Q: The target is a response regulator from Solirubrobacterales, possibly a single domain of it: MSRVLVVDDDPDIVDLLRLRLELAGHTVRTASNGELGWEAILDEVPDLAVLDVSMPRLDGLSLTRRLRGHAETAGLPILVLTAAVQTADAENAIAAGATAYAKKPFSPKALALRVQAMLEDPGA

The starting design is a 73-residue minibinder: SEEEEIEIVVFVLSQIGMTPKESVAKYYNMKKNGRMEMLLDIGDEAVSRMPEGPSKVKIRKMLQAVKLIEASQ

Here is the predicted structure of the unmutated complex.
Amino acid sequence: MSRVLVVDDDPDIVDLLRLRLELAGHTVRTASNGELGWEAILDEVPDLAVLDVSMPRLDGLSLTRRLRGHAETAGLPILVLTAAVQTADAENAIAAGATAYAKKPFSPKALALRVQAMLEDPGA
Amino acid sequence: SEEEEIEIVVFVLSQIGMTPKESVAKYYNMKKNGRMEMLLDIGDEAVSRMPEGPSKVKIRKMLQAVKLIEASQ
Repeated sequence: MSRVLVVDDDPDIVDLLRLRLELAGHTVRTASNGELGWEAILDEVPDLAVLDVSMPRLDGLSLTRRLRGHAETAGLPILVLTAAVQTADAENAIAAGATAYAKKPFSPKALALRVQAMLEDPGA
Repeated sequence: SEEEEIEIVVFVLSQIGMTPKESVAKYYNMKKNGRMEMLLDIGDEAVSRMPEGPSKVKIRKMLQAVKLIEASQ
């Protein structure tokens, strides 16, 4: 059992991801924007974070960079969700320090498998 | 049918404690915003976790029927 934080401003995506990850046996917390995500991580550092890129105010890449610059979270596994067909977003995610990325739309089953794999091998 | 789709949505979202009334509202939003395929993907996992019996058989058949309708749109 692992603690996962999901940060996305789309409430449907948040509910679907929470549901799928809870079915996989994870404990899931959620945040509806990057600032709330940052606050949630400072309150309790999760085992993995799933961050949407396209959030208002503090986007997921800015949050990723902030997490990498913070000692307690610098090694946190981060899966970034990006809009489909935007190659620049994928390159920017890796440059910001994301562990991995996935594009929208995504298969909840495939995403849950990716999350589990990242938790089992955090350096991968 | 819409009734079958709603029943599946109610079943799936009940796994996170959502009431039937809340689930109906979510159905219309998710349908409008193209989220049904993701929900049905989760539905496969939720059904697989049901105890064997008539209820599982019924929900599995309904889920497959709804998935075929969604795939045709």

Where do they meet?

A: On a mostly helical patch of the target. Its Ile13, Leu16, Leu19, Leu23, Phe106 and Pro108 offer a hydrophobic surface, bordered by Asp10, Asp12, Asp15 and Arg20. All structures and outcomes here come from calculation, not from experiment.

Q: What happens when the binder changes Leu39 to Met, Glu45 to Ala and Arg49 to Leu?

A: Computed binding goes down. Position 39 still touches target Leu16, but Glu45's salt bridge to target Arg20 and Arg49's hydrogen bond to the target Leu23 backbone disappear. Those losses may explain it, though no mutation is isolated.

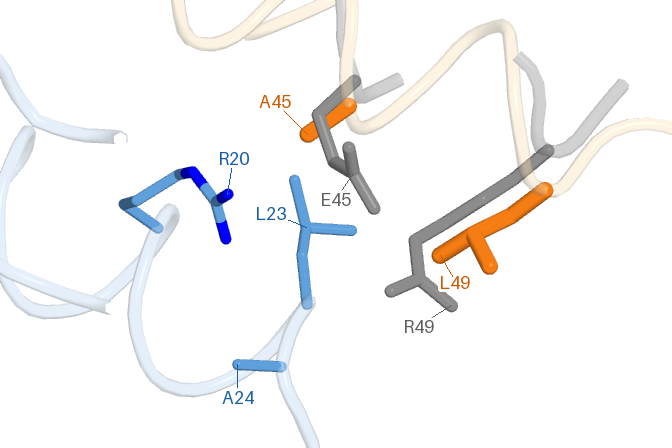
Glu45 to Ala and Arg49 to Leu, with old side chains gray, new ones orange, and target Arg20, Leu23 and Ala24 blue. Only one of the repeated predictions is pictured each time, with dashes for its possible hydrogen bonds; a bond that most other predictions lack is treated as absent in the text.

Q: And Ile42 to Val?

A: This mutant is a better predicted binder and becomes the incumbent, the design that further mutations build on and are compared with. Valine keeps target Leu16, Leu19 and Pro108 while giving up Arg20. A side chain one carbon smaller may help the binder's third helix settle.

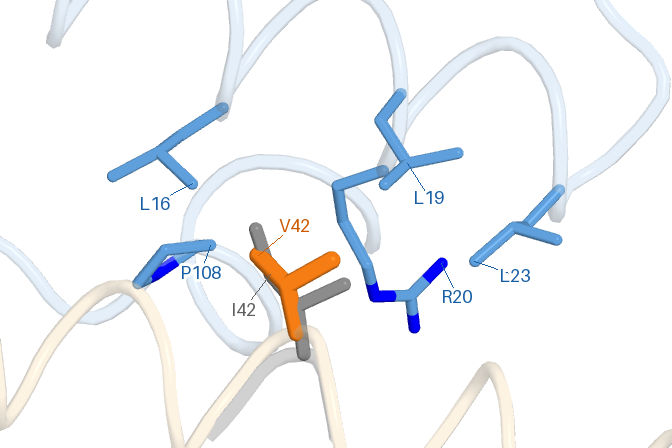
Ile42 to Val among target Leu16, Leu19, Arg20 and Pro108.

Q: What about Ile16 to Leu, Lys26 to Glu and Arg49 to Gly?

A: They are strongly disfavored by the calculation, which finds no reliable binding arrangement. Binder Lys26 pairs with target Asp12 and Asp15, so glutamate there would probably be repelled. The other mutations may contribute.

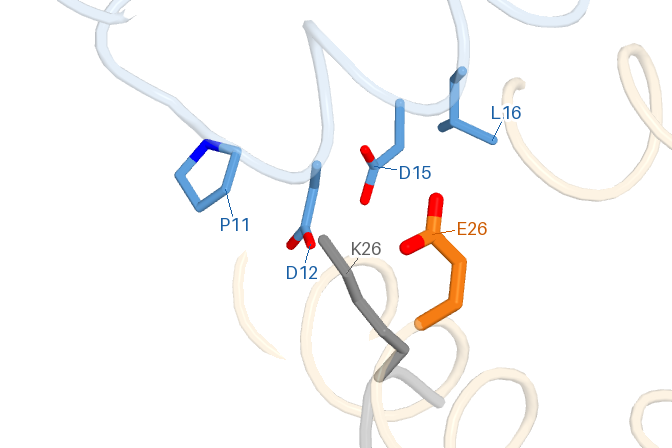
Lys26 to Glu, overlaid on the earlier pose, near target Asp12 and Asp15.

Q: Asp41 to Gln, Val42 to Ala and Glu45 to Gln?

A: Computed binding falls sharply, and the binder's placement becomes uncertain. In the incumbent, Asp41 hydrogen-bonds to target Ser107 and the Lys109 backbone, Val42 covers hydrophobic surface, and Glu45 pairs with target Arg20. Altering all three plausibly loosens the third helix's hold.

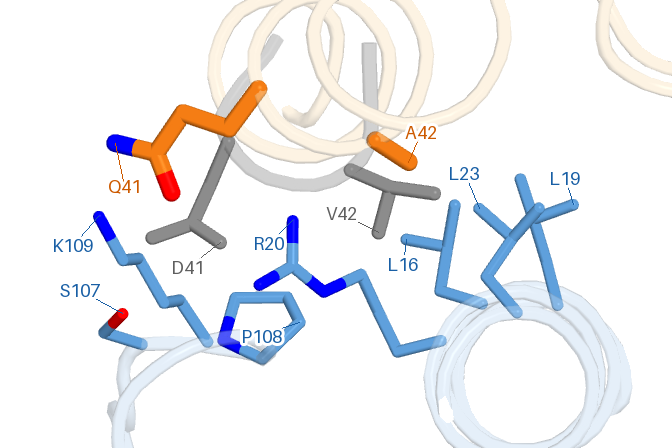
Val42 to Ala and Asp41 to Gln beside target Leu19, Ser107, Pro108 and Lys109.

Q: How does Met38 to Val fare?

A: The modelled interface deteriorates. Methionine reaches target Ile13, Phe106 and Pro108, whereas valine meets Leu16 and Pro108. The short, branched side chain seems unable to span this patch.

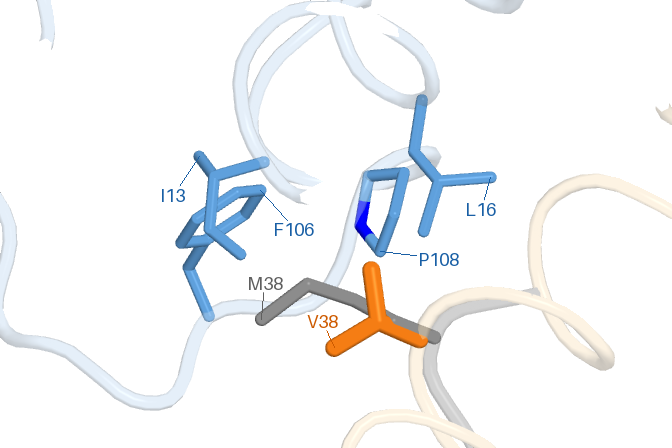
Met38 to Val with target Ile13, Leu16, Phe106 and Pro108.

Q: Ile16 to Glu, Arg35 to Leu and Leu63 to Met?

A: The mutant is a far poorer predicted binder, and it shifts on the target. Binder position 16 lets go of target Asp15 and Leu19, perhaps because a carboxylate suits neither neighbor, and position 35 loses its salt bridge to target Asp10. Position 63 makes no lasting contact either way.

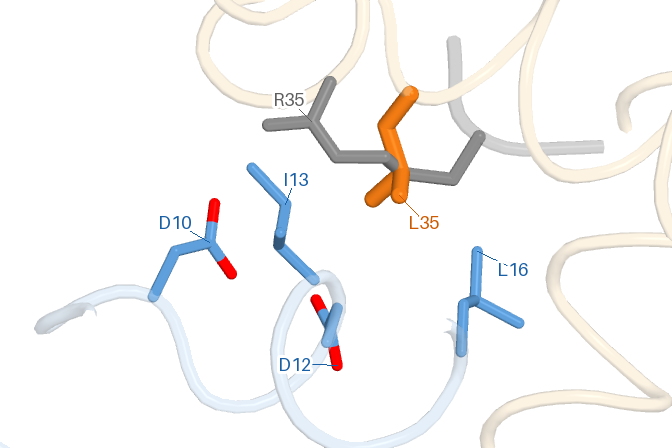
Arg35 to Leu near target Asp10, Asp12 and Ile13.

Q: What of Gln15 to Phe, Lys26 to Met and Met30 to Lys?

A: The combination is predicted to be very harmful, with no dependable model of the complex. It removes binder Lys26's salt bridges and puts a charge where Met30 lies against target Leu16. Either could be costly, as could the ring replacing Gln15 beside target Leu19.

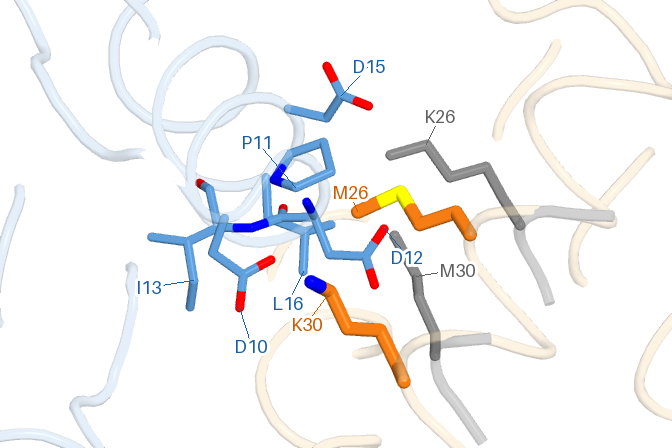
Lys26 to Met and Met30 to Lys, overlaid on the earlier pose, by target Asp12, Asp15 and Leu16.

Q: Glu45 to Asp?

A: The calculation disfavors it. The salt bridge to target Arg20 survives, but contact with target Leu23 goes, suggesting that glutamate's extra methylene supplies useful packing.

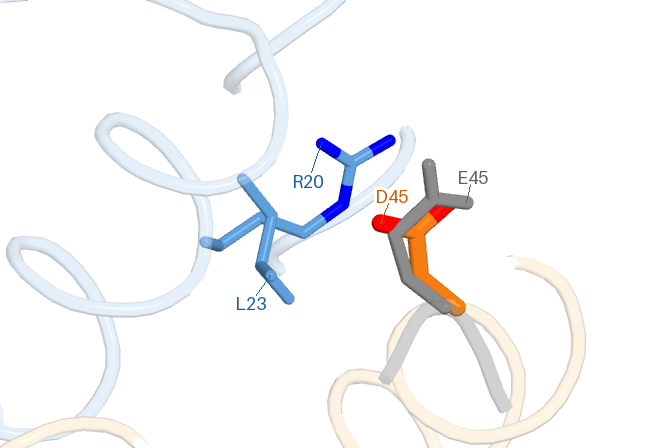
Glu45 to Asp beside target Arg20 and Leu23.

Q: And Leu39 to Gly?

A: Computed binding drops steeply, and no convincing complex emerges. Glycine removes the side chain resting on target Leu16 and may also destabilize the binder's helix.

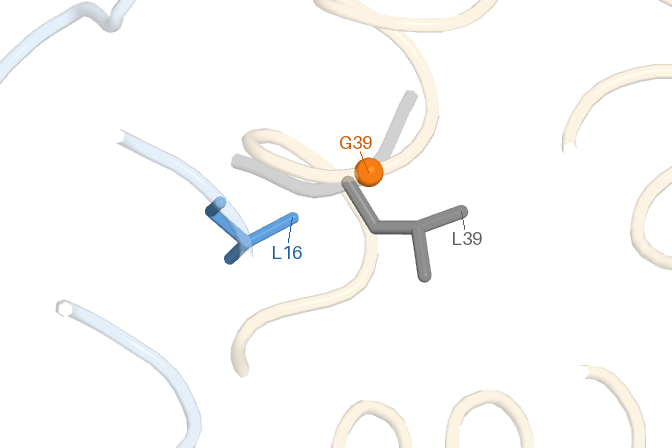
Leu39 to Gly opposite target Leu16.

Q: What does Glu45 to Trp do?

A: The modelled interface deteriorates badly. Tryptophan still touches target Arg20 and Leu23 but cannot form the salt bridge, so bulk appears to be no substitute for charge here.

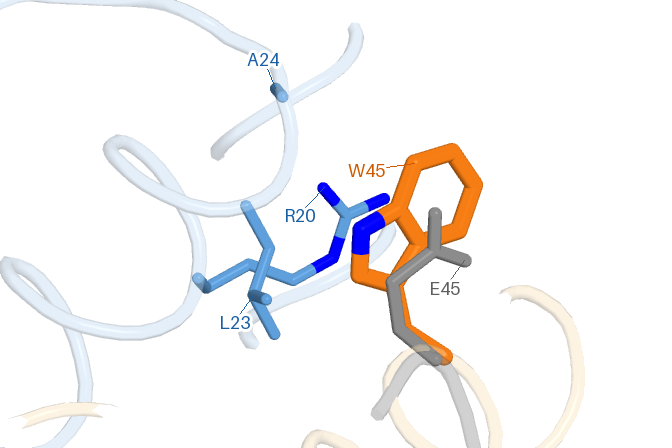
Glu45 to Trp with target Arg20, Leu23 and Ala24.

Q: Tyr27 to Met, Asn29 to Ser and Arg35 to Tyr?

A: Computed binding goes up, and all three join Val42 in the incumbent. Tyr35 trades the salt bridge to target Asp10 for a hydrogen bond, keeps touching Asp12 and Ile13, and reaches Leu16. A ring tipped with a hydroxyl plausibly suits this boundary between acidic and hydrophobic surface. Ser29 hydrogen-bonds to target Asp12, which asparagine only grazes, and binder Asn33 gains a bond there too. Position 27 has no persistent contact. The credit cannot be divided among them.

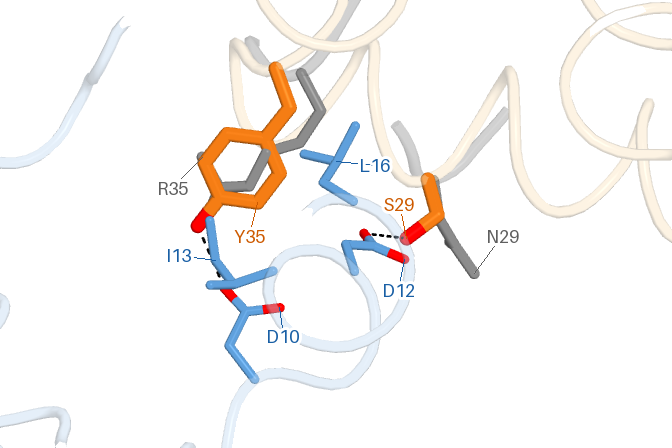
Arg35 to Tyr and Asn29 to Ser near target Asp10, Asp12, Ile13 and Leu16.

Q: How about Leu39 to Val?

A: It gives a poorer predicted binder. Valine still meets target Leu16, but binder Tyr35 no longer does, and binder Asn33 loses its bond to target Asp12. The shorter side chain may disturb how its neighbors sit.

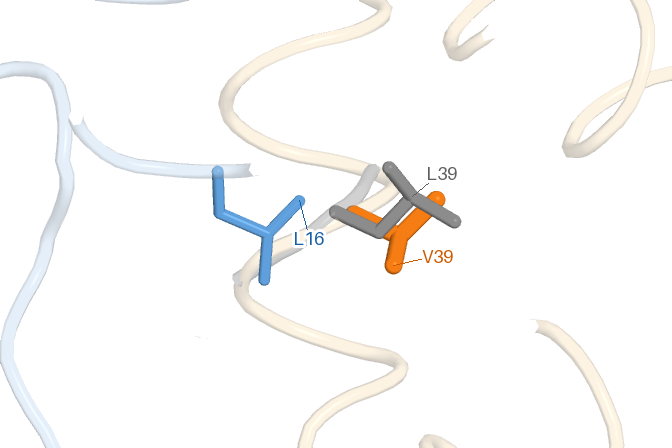
Leu39 to Val against target Leu16.

Q: Val12 to Ile, Thr19 to Ser and Ile59 to His?

A: The modelled interface improves, and the incumbent takes all three. Binder Ile12 rests on target Leu19, which valine hardly reaches, while binder Gln15 moves from that leucine to target Leu23. Binder positions 19 and 59 make no consistent contact, so the added packing is a reasonable but unproven explanation.

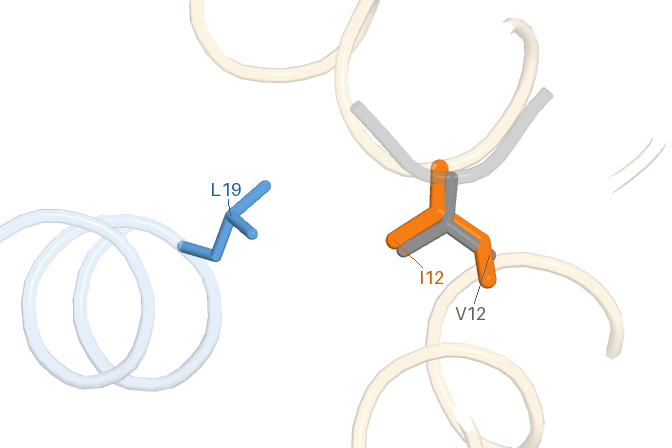
Val12 to Ile beside target Leu19.

Q: Met30 to Asp, Tyr35 to His and Arg49 to Val?

A: Together they are heavily disfavored by the calculation. Asp30 gives up packing against target Leu16 and brings a like charge near target Asp12. His35 retains only target Ile13, and Val49 loses the hydrogen bond to the target Leu23 backbone. Repulsion and lost contacts probably add up.

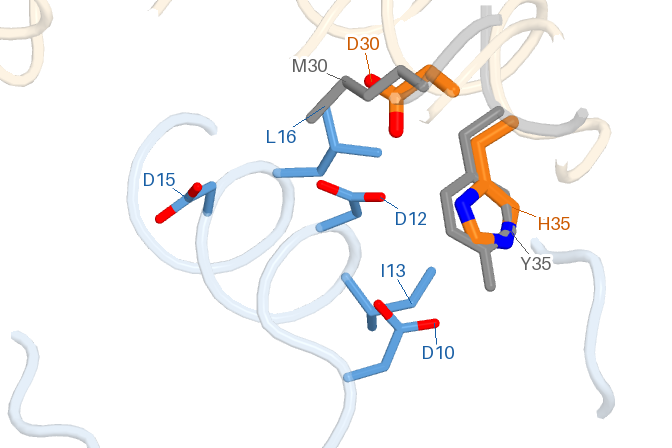
Tyr35 to His and Met30 to Asp among target Asp10, Asp12, Ile13 and Leu16.

Q: Tyr35 to Leu on its own?

A: Computed binding goes far down, and the binder changes position. Leucine touches target Asp12 and Ile13 but loses Leu16 and the hydrogen bond to Asp10. Hydrophobicity alone seems insufficient without tyrosine's reach and polar tip.

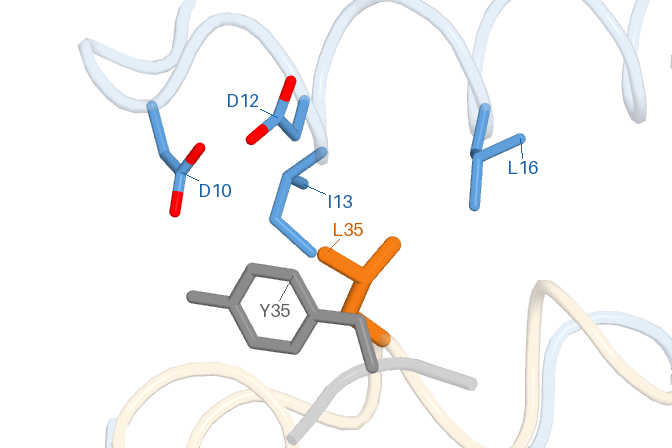
Tyr35 to Leu with target Asp10, Asp12, Ile13 and Leu16.

Q: And Met38 to Tyr?

A: It is predicted to be harmful. Tyrosine keeps target Leu16, Phe106 and Pro108 and adds Pro105, but binder Asp41 loses its hydrogen bond to target Ser107. The rigid ring may fit this loop less comfortably than flexible methionine.

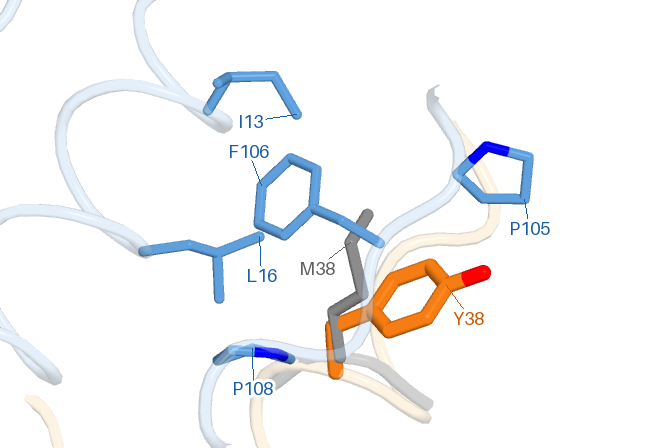
Met38 to Tyr by target Leu16, Pro105, Phe106 and Pro108.

Q: Which design is best overall?

A: The incumbent carrying Ile12, Ser19, Met27, Ser29, Tyr35, Val42 and His59, a far better predicted binder than the start: SEEEEIEIVVFILSQIGMSPKESVAKMYSMKKNGYMEMLLDVGDEAVSRMPEGPSKVKHRKMLQAVKLIEASQ

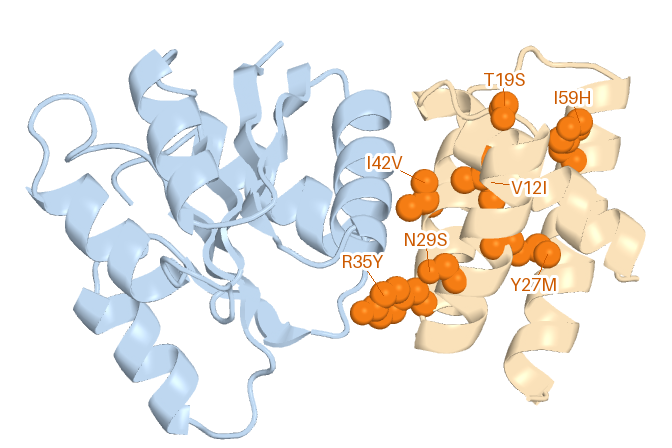
The whole final complex, with the target pale blue, the binder pale orange and side chains that differ from the start as orange spheres.

Q: What does this target want from a binder?

A: The predictions favor a closely fitted hydrophobic center: binder Ile12 and Ile16 on target Leu19, Met30 and Leu39 on target Leu16, and flexible Met38 and compact Val42 by target Pro108.

Around it, they favor matched polar partners. Binder Lys26, Ser29, Asn33 and Tyr35 engage the target's aspartates, Asp41 bonds to target Ser107, Glu45 pairs with target Arg20, and Arg49 reaches the target Leu23 backbone.

Single mutants argue against shrinking binder Leu39, putting valine or tyrosine at 38, placing leucine at 35, or replacing Glu45 with a shorter acid or a bulky aromatic. Acidic side chains facing the target's aspartates also look worth avoiding, though that evidence comes only from combined mutations.